# A nanobody against a DUF1905 domain-containing protein

The target is a DUF1905 domain-containing protein from Alphaproteobacteria.

Target sequence: MAEGFTFTARILRKEAFLPRYVVVKPEFVLGRTGSFAALVSLNGSAPFARTVHPWGKGSEAFFFNLTEPQCRKAGVDTGSVCEVRVEPLDR

Starting nanobody, numbered sequentially along the chain like the target: QVQLQESGGGLVQAGGSLRLSCAVSGITFDDAVMYWYRQAPGKQRELVAIIYSAGGTDYADSAKGRFTISRDNTKNTVYLQMDNLKPEDTAVYYCNAMNLYNLYWGQGTQVTVSS

Predicted starting complex, target first:
């Protein structure tokens, strides 16, 4: 059973035309090899669904993208440091 | 040394189709998240589609239902199938590769859709 987890992260963006994203550190995704669906909450805001993706073989970190509306509703933007809650939805 | 080479662009009538390819060398392709974006003259760059290392996809609203991104990890190649093309799809199309550490860019391929 996958438990939910909470961590502090900075909202990242490589280029203005690419999505904002959050890195999920390896310690929170031990034992996972593929993408999984989750509910995400930023700074205690209403949760929303995202797919959490691995970067690929040999990478221990995962990430998920954020949409403009998700960032706006949570009051965050690129460079914001926020509390991230992730609740996996897979069984 | 990392190289991304786009191909498959050209001139096509409205309603037609094109298939773009982007061959990648110099990185571990299986680790990369691949993107297509485009830039029309006088306009800002616009994301078109994403394909994740595990095979999931996302599309911009302008591409949904008409464009399909795919990847062939045995050939280190990402594709963009573009159907029902419209004059507003005219742009230079670029592929990107992104891993945890770096973002890499292709040189672009021109797509021109005539009415």

However plausible they look, all structures and binding effects here are computed, not measured.

## Variant 1: D30S and Y35W

The predicted binding call for D30S with Y35W is a large loss against the starting design. Both sites lie in the binder's CDR1, where D30 only grazes target G56 and K57, while Y35 rests against target L18. The variant has no reliable pose, so its new contacts are unknown. Tryptophan may be too bulky beside L18, but the two mutations cannot be judged separately. The starting design remains the running best.

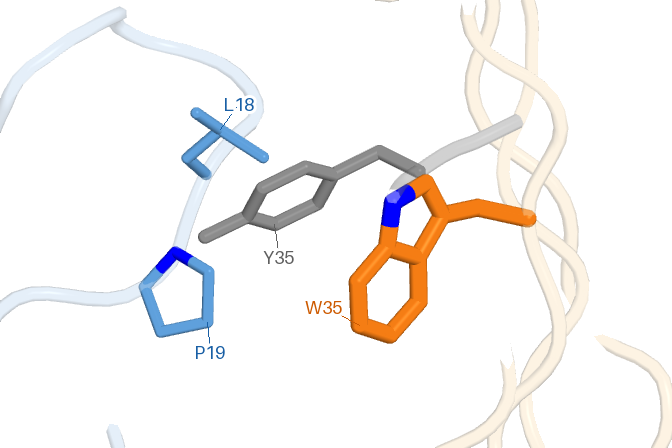
Y35W near target L18 and P19, with the old side chain in gray, the new one in orange and target residues in blue. Each close-up shows one of several predicted models, with close polar atoms joined by dashes; some don't hold up in repeat predictions, and the text doesn't count them.

## Variant 2: I50F

What I50F does, in the prediction, is reduce binding. Binder I50, in CDR2, makes a nonpolar contact with target P19, and with phenylalanine the binder cannot be placed with confidence. Both side chains are hydrophobic, so shape is the likelier problem: a long, flat ring may not fit where a compact, branched chain does. I50 stays.

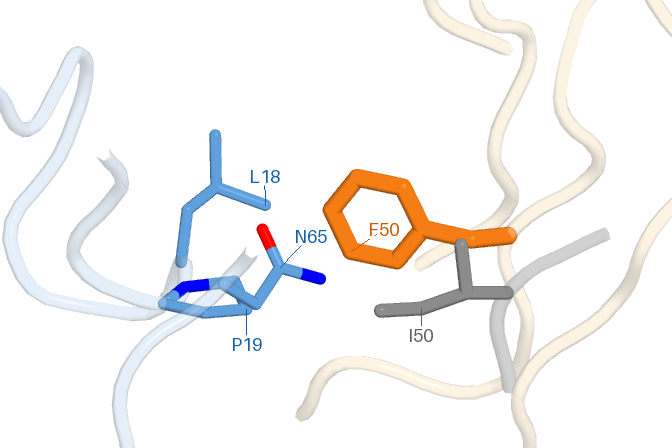
I50F with target L18, P19 and N65.

## Variant 3: A32W and Y52N

Against the running best, A32W with Y52N likely loses on predicted binding. Binder A32, in CDR1, sits at the fringe of target W55. Binder Y52, in CDR2, lays its ring against target H53 and F63 and hydrogen-bonds to target N65. No dependable pose emerges for the variant. Asparagine can hydrogen-bond but lacks tyrosine's ring and reach, and tryptophan could crowd position 32. Either could explain the loss, and neither is kept.

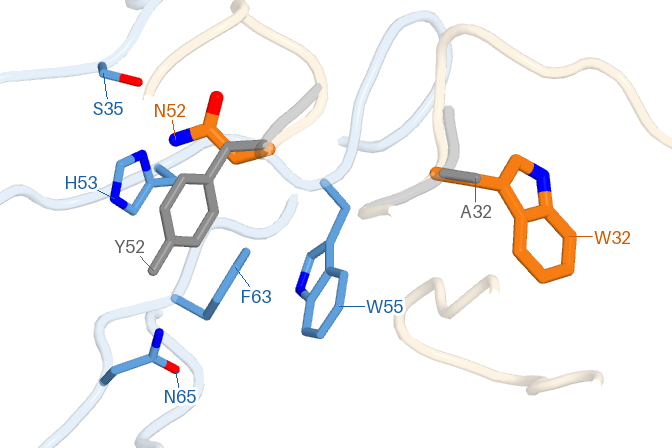
Y52N and A32W, laid onto the earlier design's pose, with target H53, W55, F63 and N65.

## Variant 4: L100S

Against the target, L100S makes for a worse binder, as modelled. Binder L100, in CDR3, leans on the indole ring of target W55, and the serine variant's position on the target is uncertain. Serine is probably too short to cover that broad ring. Leucine is retained.

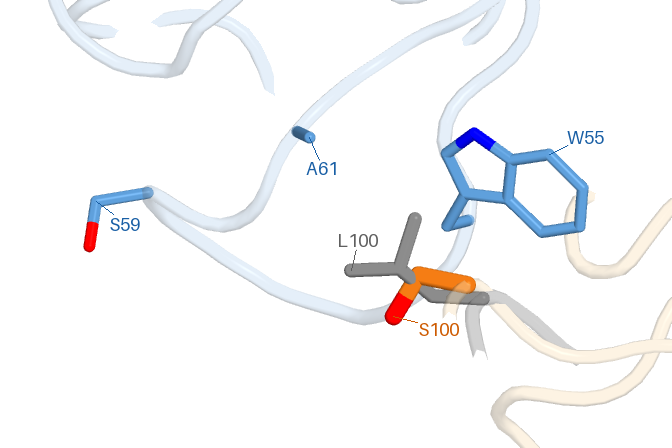
L100S with target W55, S59 and A61.

## Variant 5: Y52P

Owing to Y52P, the complex is predicted to weaken. Proline offers neither the aromatic surface that binder Y52 presents to target H53 and F63 nor a group to hydrogen-bond with target N65. It also restricts the backbone and could distort CDR2. Without a trustworthy pose, these explanations cannot be told apart. Y52 stays.

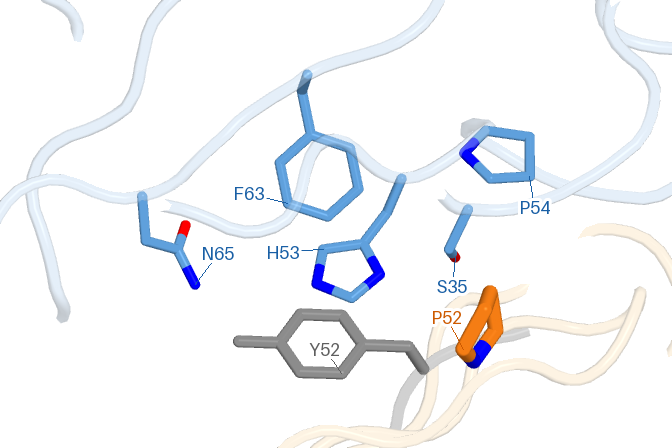
Y52P with target H53, F63 and N65.

## Variant 6: D31Q

The predicted binding call for D31Q is essentially no change. Binder D31, in CDR1, lies against target G56 and K57 and hydrogen-bonds to the K57 backbone. Glutamine keeps only the G56 contact. The tie suggests that this hydrogen bond adds little, perhaps because water can satisfy the same groups in the unbound proteins. The running best is unchanged.

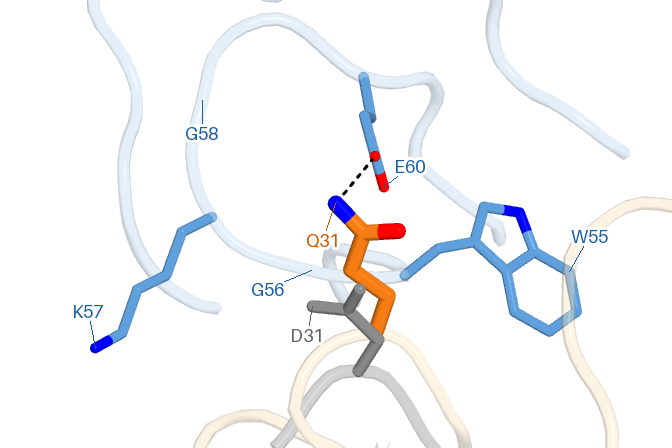
D31Q with target G56, K57 and G58.

## Variant 7: A32V

What A32V is expected to do is boost binding. Alanine and valine both just brush target W55, so the contacts do not explain the gain. Valine branches at its beta carbon, which limits backbone freedom, and its added bulk may help steady CDR1. A32V is carried forward as the running best.

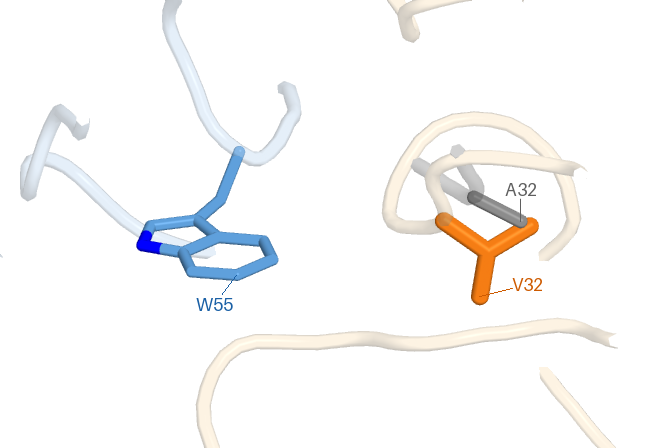
A32V beside target W55.

## Variant 8: V32I

Against the running best, V32I likely wins on predicted binding, and by a wide margin. Isoleucine still only skims target W55, but contacts shift elsewhere. Binder D30 gains a salt bridge with target K57, binder Y35 reaches target F17, and the backbone of binder N99 hydrogen-bonds to target K14. Meanwhile, binder M98 loses contact with target W55, and binder L103 with target L18.

Isoleucine keeps valine's branching and adds a carbon. A reasonable inference is that it supports the binding loops in a better arrangement, which would let it matter while hardly meeting the target. This variant becomes the running best.

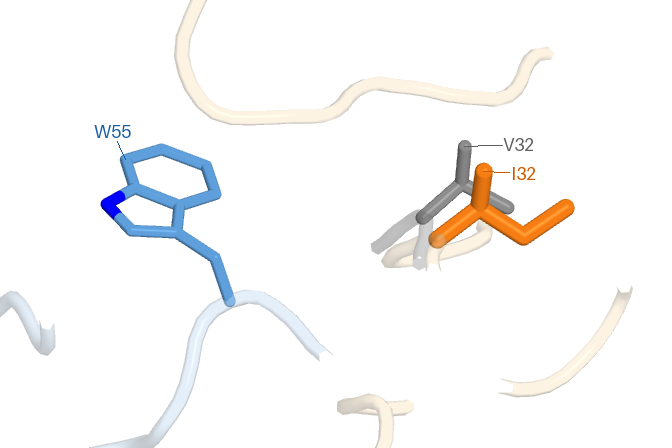
V32I beside target W55.

## Variant 9: Y52A

Against the target, Y52A makes for a much worse binder in the prediction. Alanine removes the ring that meets target H53 and F63, along with the hydroxyl available to target N65, and no convincing pose remains. Because alanine lacks proline's backbone restrictions, this result points more directly to the tyrosine side chain itself. Y52 is retained.

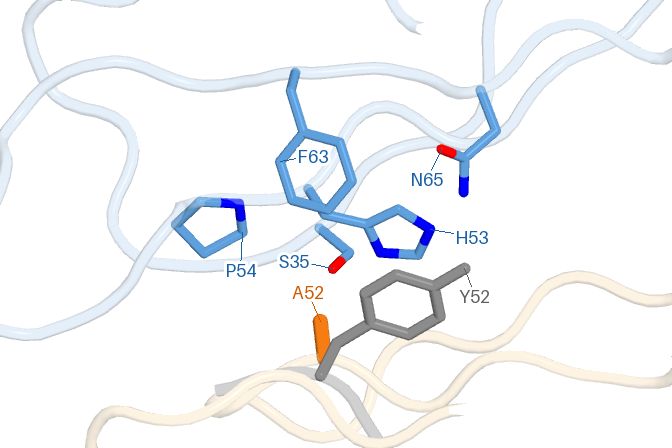
Y52A with target H53, F63 and N65.

## Variant 10: I32L and L100G

Owing to I32L with L100G, the modelled complex weakens sharply. In the running best, binder I32 is at the edge of target W55, while binder L100 contacts target V23 and W55 and makes a backbone hydrogen bond to target K14. The variant cannot be reliably positioned. Glycine removes the side chain at 100 and may loosen CDR3, while leucine moves the branch point at 32. Their separate effects are unknown, and both are dropped.

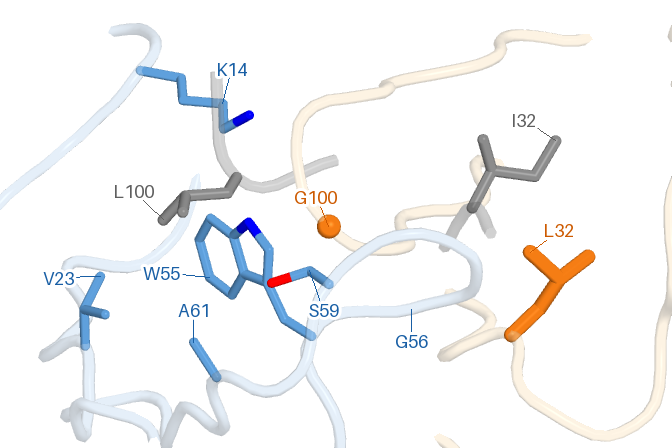
L100G and I32L with target K14, V23 and W55.

## Variant 11: N99D

The predicted binding call for N99D is a large loss. This CDR3 residue keeps its backbone hydrogen bond to target K14, yet over in CDR1, binder D30 loses its close packing and backbone hydrogen bond with target K57. The local contacts do not explain this. Aspartate is nearly the same shape as asparagine, so its negative charge or its lack of a side-chain hydrogen-bond donor may unsettle the loops. N99 stays.

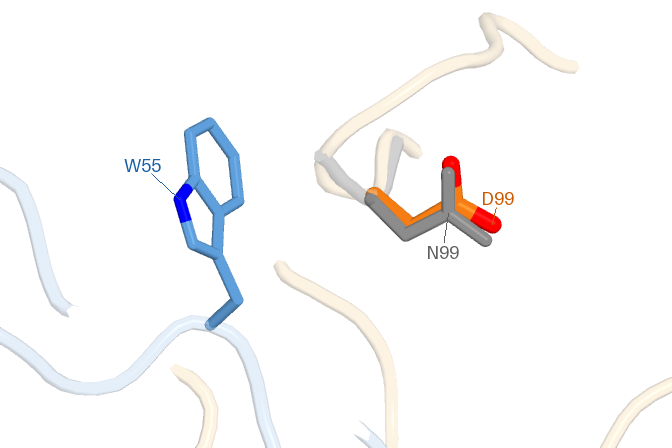
N99D near target W55.

## Variant 12: D30L and D31S

What D30L and D31S do together is boost predicted binding. Binder D30 has a salt bridge, side-chain packing and a backbone-to-backbone hydrogen bond with target K57, and leucine keeps only the backbone bond. Binder D31 hydrogen-bonds to the backbones of target K57 and G58 and rests on G58, whereas serine only lightly meets target W55, G56 and K57.

The contacts thin out, so they do not account for the gain. Shedding charged groups may lower the cost of displacing water, though neither mutation can be credited alone. Both enter the running best.

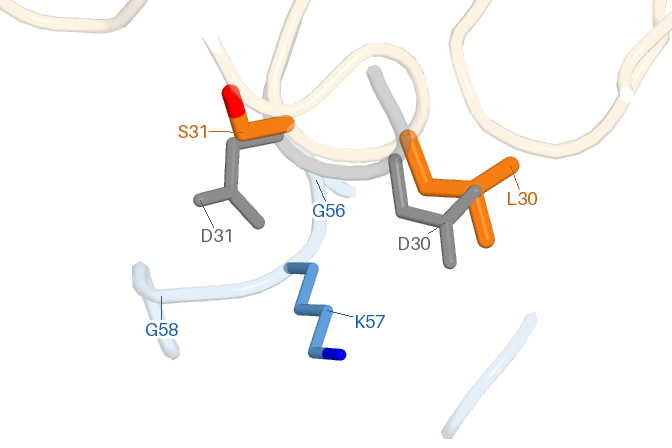
D31S and D30L with target G56, K57 and G58.

## Variant 13: L30S and I32A

Against the running best, L30S with I32A likely loses heavily on predicted binding. Binder S30 has no steady target contact, giving up the backbone bond to K57, while binder A32 remains at the margin of target W55. Binder Y35 loses target F17, and binder N99 and L100 lose their backbone bonds to target K14. Binder M98 regains target W55, and binder W105 picks up target F17.

Several of these shifts reverse those seen with V32I. That fits a supporting role for I32, although L30S may share in the loss. L30 and I32 stay.

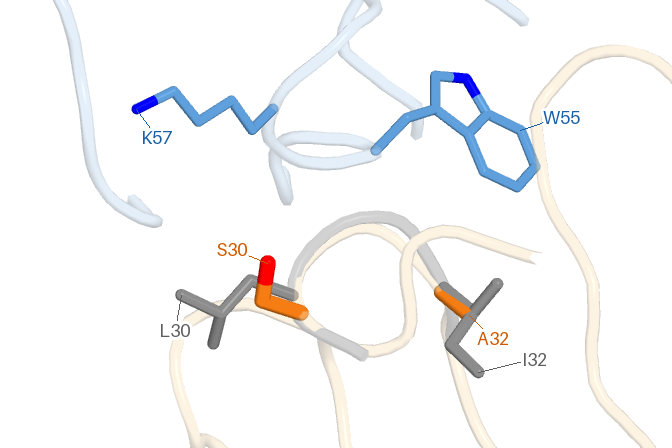
L30S and I32A with target W55 and K57.

## Variant 14: L100I and Y101I

Against the target, L100I with Y101I makes for a binder of about the same predicted strength. At binder position 100, isoleucine preserves the contacts with target V23 and W55 and the backbone bond to target K14, as suits a hydrophobic residue of the same size. At neighboring position 101, both tyrosine and isoleucine only graze K14. Neither mutation is adopted.

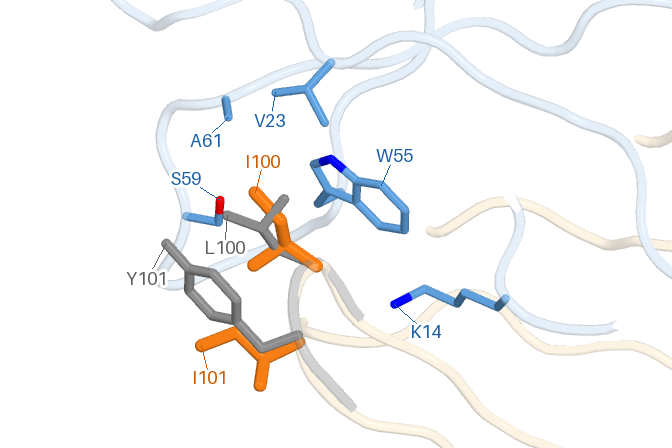
L100I and Y101I with target K14, V23 and W55.

## Variant 15: Y101I

With Y101I alone, the complex is expected to hold together much as before. The slight contact with target K14 persists, so the binder seems to need neither the ring nor the hydroxyl here. Read with the previous variant, this suggests that L100I is also roughly neutral. The running best keeps Y101.

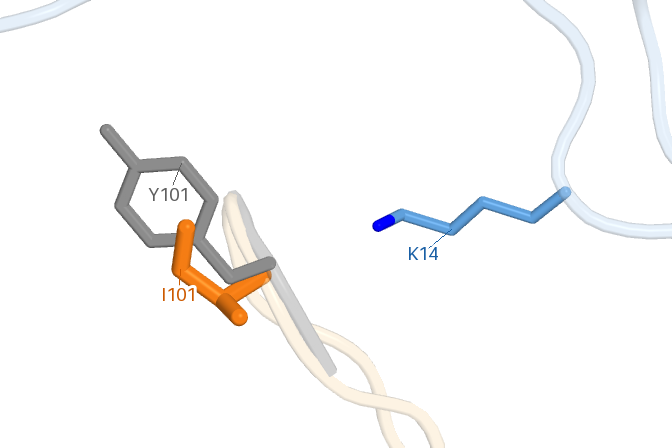
Y101I beside target K14.

## Variant 16: Y35R

The predicted binding call for Y35R is a large loss. Binder Y35 fits against target F17 and L18, both hydrophobic, and the arginine variant has no credible pose. A flexible, charged side chain is probably a poor substitute for a ring on this patch, since burying an unpaired charge is costly. Y35 is kept.

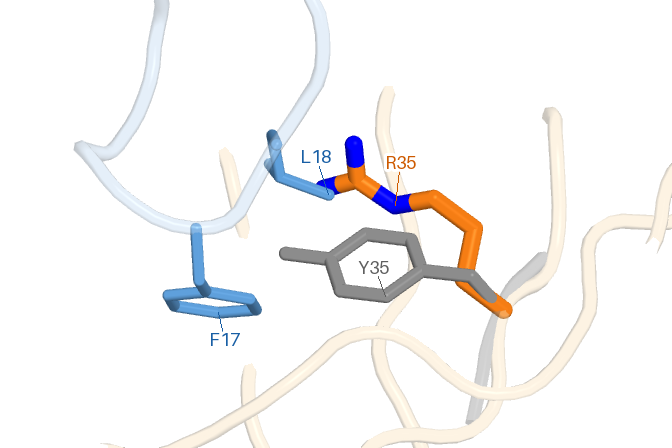
Y35R, laid onto the earlier design's pose, with target F17 and L18.

## Variant 17: S31D and L100E

What S31D and L100E do together is leave predicted binding about where it was. Binder D31 restores the G58 contact and the hydrogen bonds to the backbones of target K57 and G58, where serine made only light contact. Binder E100 loses target V23, keeps W55 and the backbone bond to K14, and adds a hydrogen bond to target S59.

Glutamate's carbon stem may cover W55 while its tip finds a polar partner, which would make reach more important here than a wholly nonpolar side chain. The two mutations could also offset each other. Neither is carried forward.

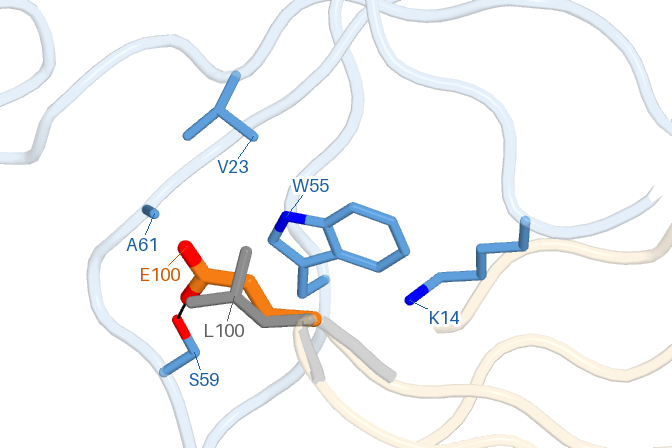
L100E with target K14, V23, W55 and S59.

## Variant 18: Y52T

Against the running best, Y52T likely loses by a wide margin on predicted binding, and its pose is unresolved. Threonine has a hydroxyl but holds it close to the backbone. It probably cannot reach target N65 or cover target H53 and F63 as binder Y52 does. Tyrosine stays.

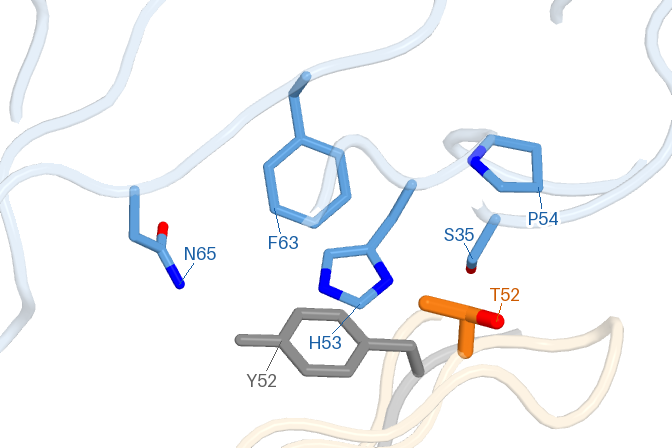
Y52T with target H53, F63 and N65.

## The resulting design

The overall best is variant 12, which differs from the start by D30L, D31S and A32I. It is predicted to bind far better than the starting design, and its interface is modelled with confidence.

Final sequence: QVQLQESGGGLVQAGGSLRLSCAVSGITFLSIVMYWYRQAPGKQRELVAIIYSAGGTDYADSAKGRFTISRDNTKNTVYLQMDNLKPEDTAVYYCNAMNLYNLYWGQGTQVTVSS

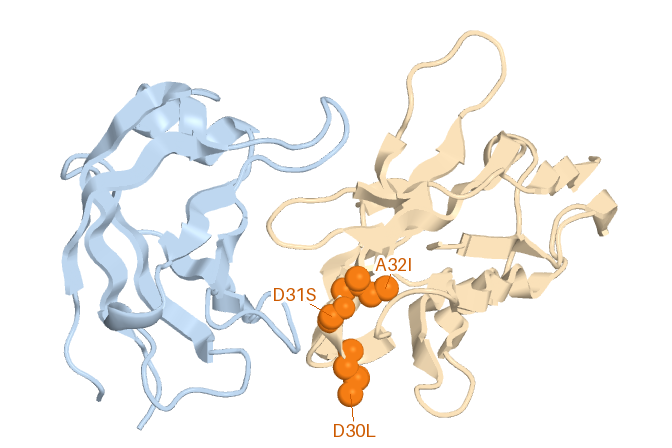
The whole final complex, with the target in pale blue, the binder in pale orange and the side chains that differ from the start as orange spheres.

## What this target wants from a binder

The predictions favor tyrosine at binder position 52, with its ring against target H53 and F63 and a hydrogen bond to N65. Every replacement tried there fares worse. They also favor binder Y35 and I50 on the hydrophobic target loop of F17, L18 and P19. Binder framework residues Y37, R45 and L47 share that patch, while binder V33 meets target W55 and F63 and binder S53 bonds to the target backbone at P54 and W55. These five positions are untested.

At binder position 100, the predictions favor a side chain long enough to lie against target W55: leucine, with isoleucine and glutamate apparently tolerated. At 32, they favor a beta-branched hydrophobic residue, isoleucine above valine, probably for loop support. Neutral N99 is preferred, and the binder backbone at 99 and 100 bonds to target K14. L30 with S31 is the favored pair near target K57, where a backbone bond persists and a salt bridge appears dispensable. Binder positions 31 and 101 look comparatively forgiving.

The changes to avoid, on these predictions, are smaller residues at 52, very short ones at 100, arginine at 35, phenylalanine at 50 and aspartate at 99. Tryptophan at 32 or 35 and leucine at 32 remain suspect, but each appears only alongside another mutation.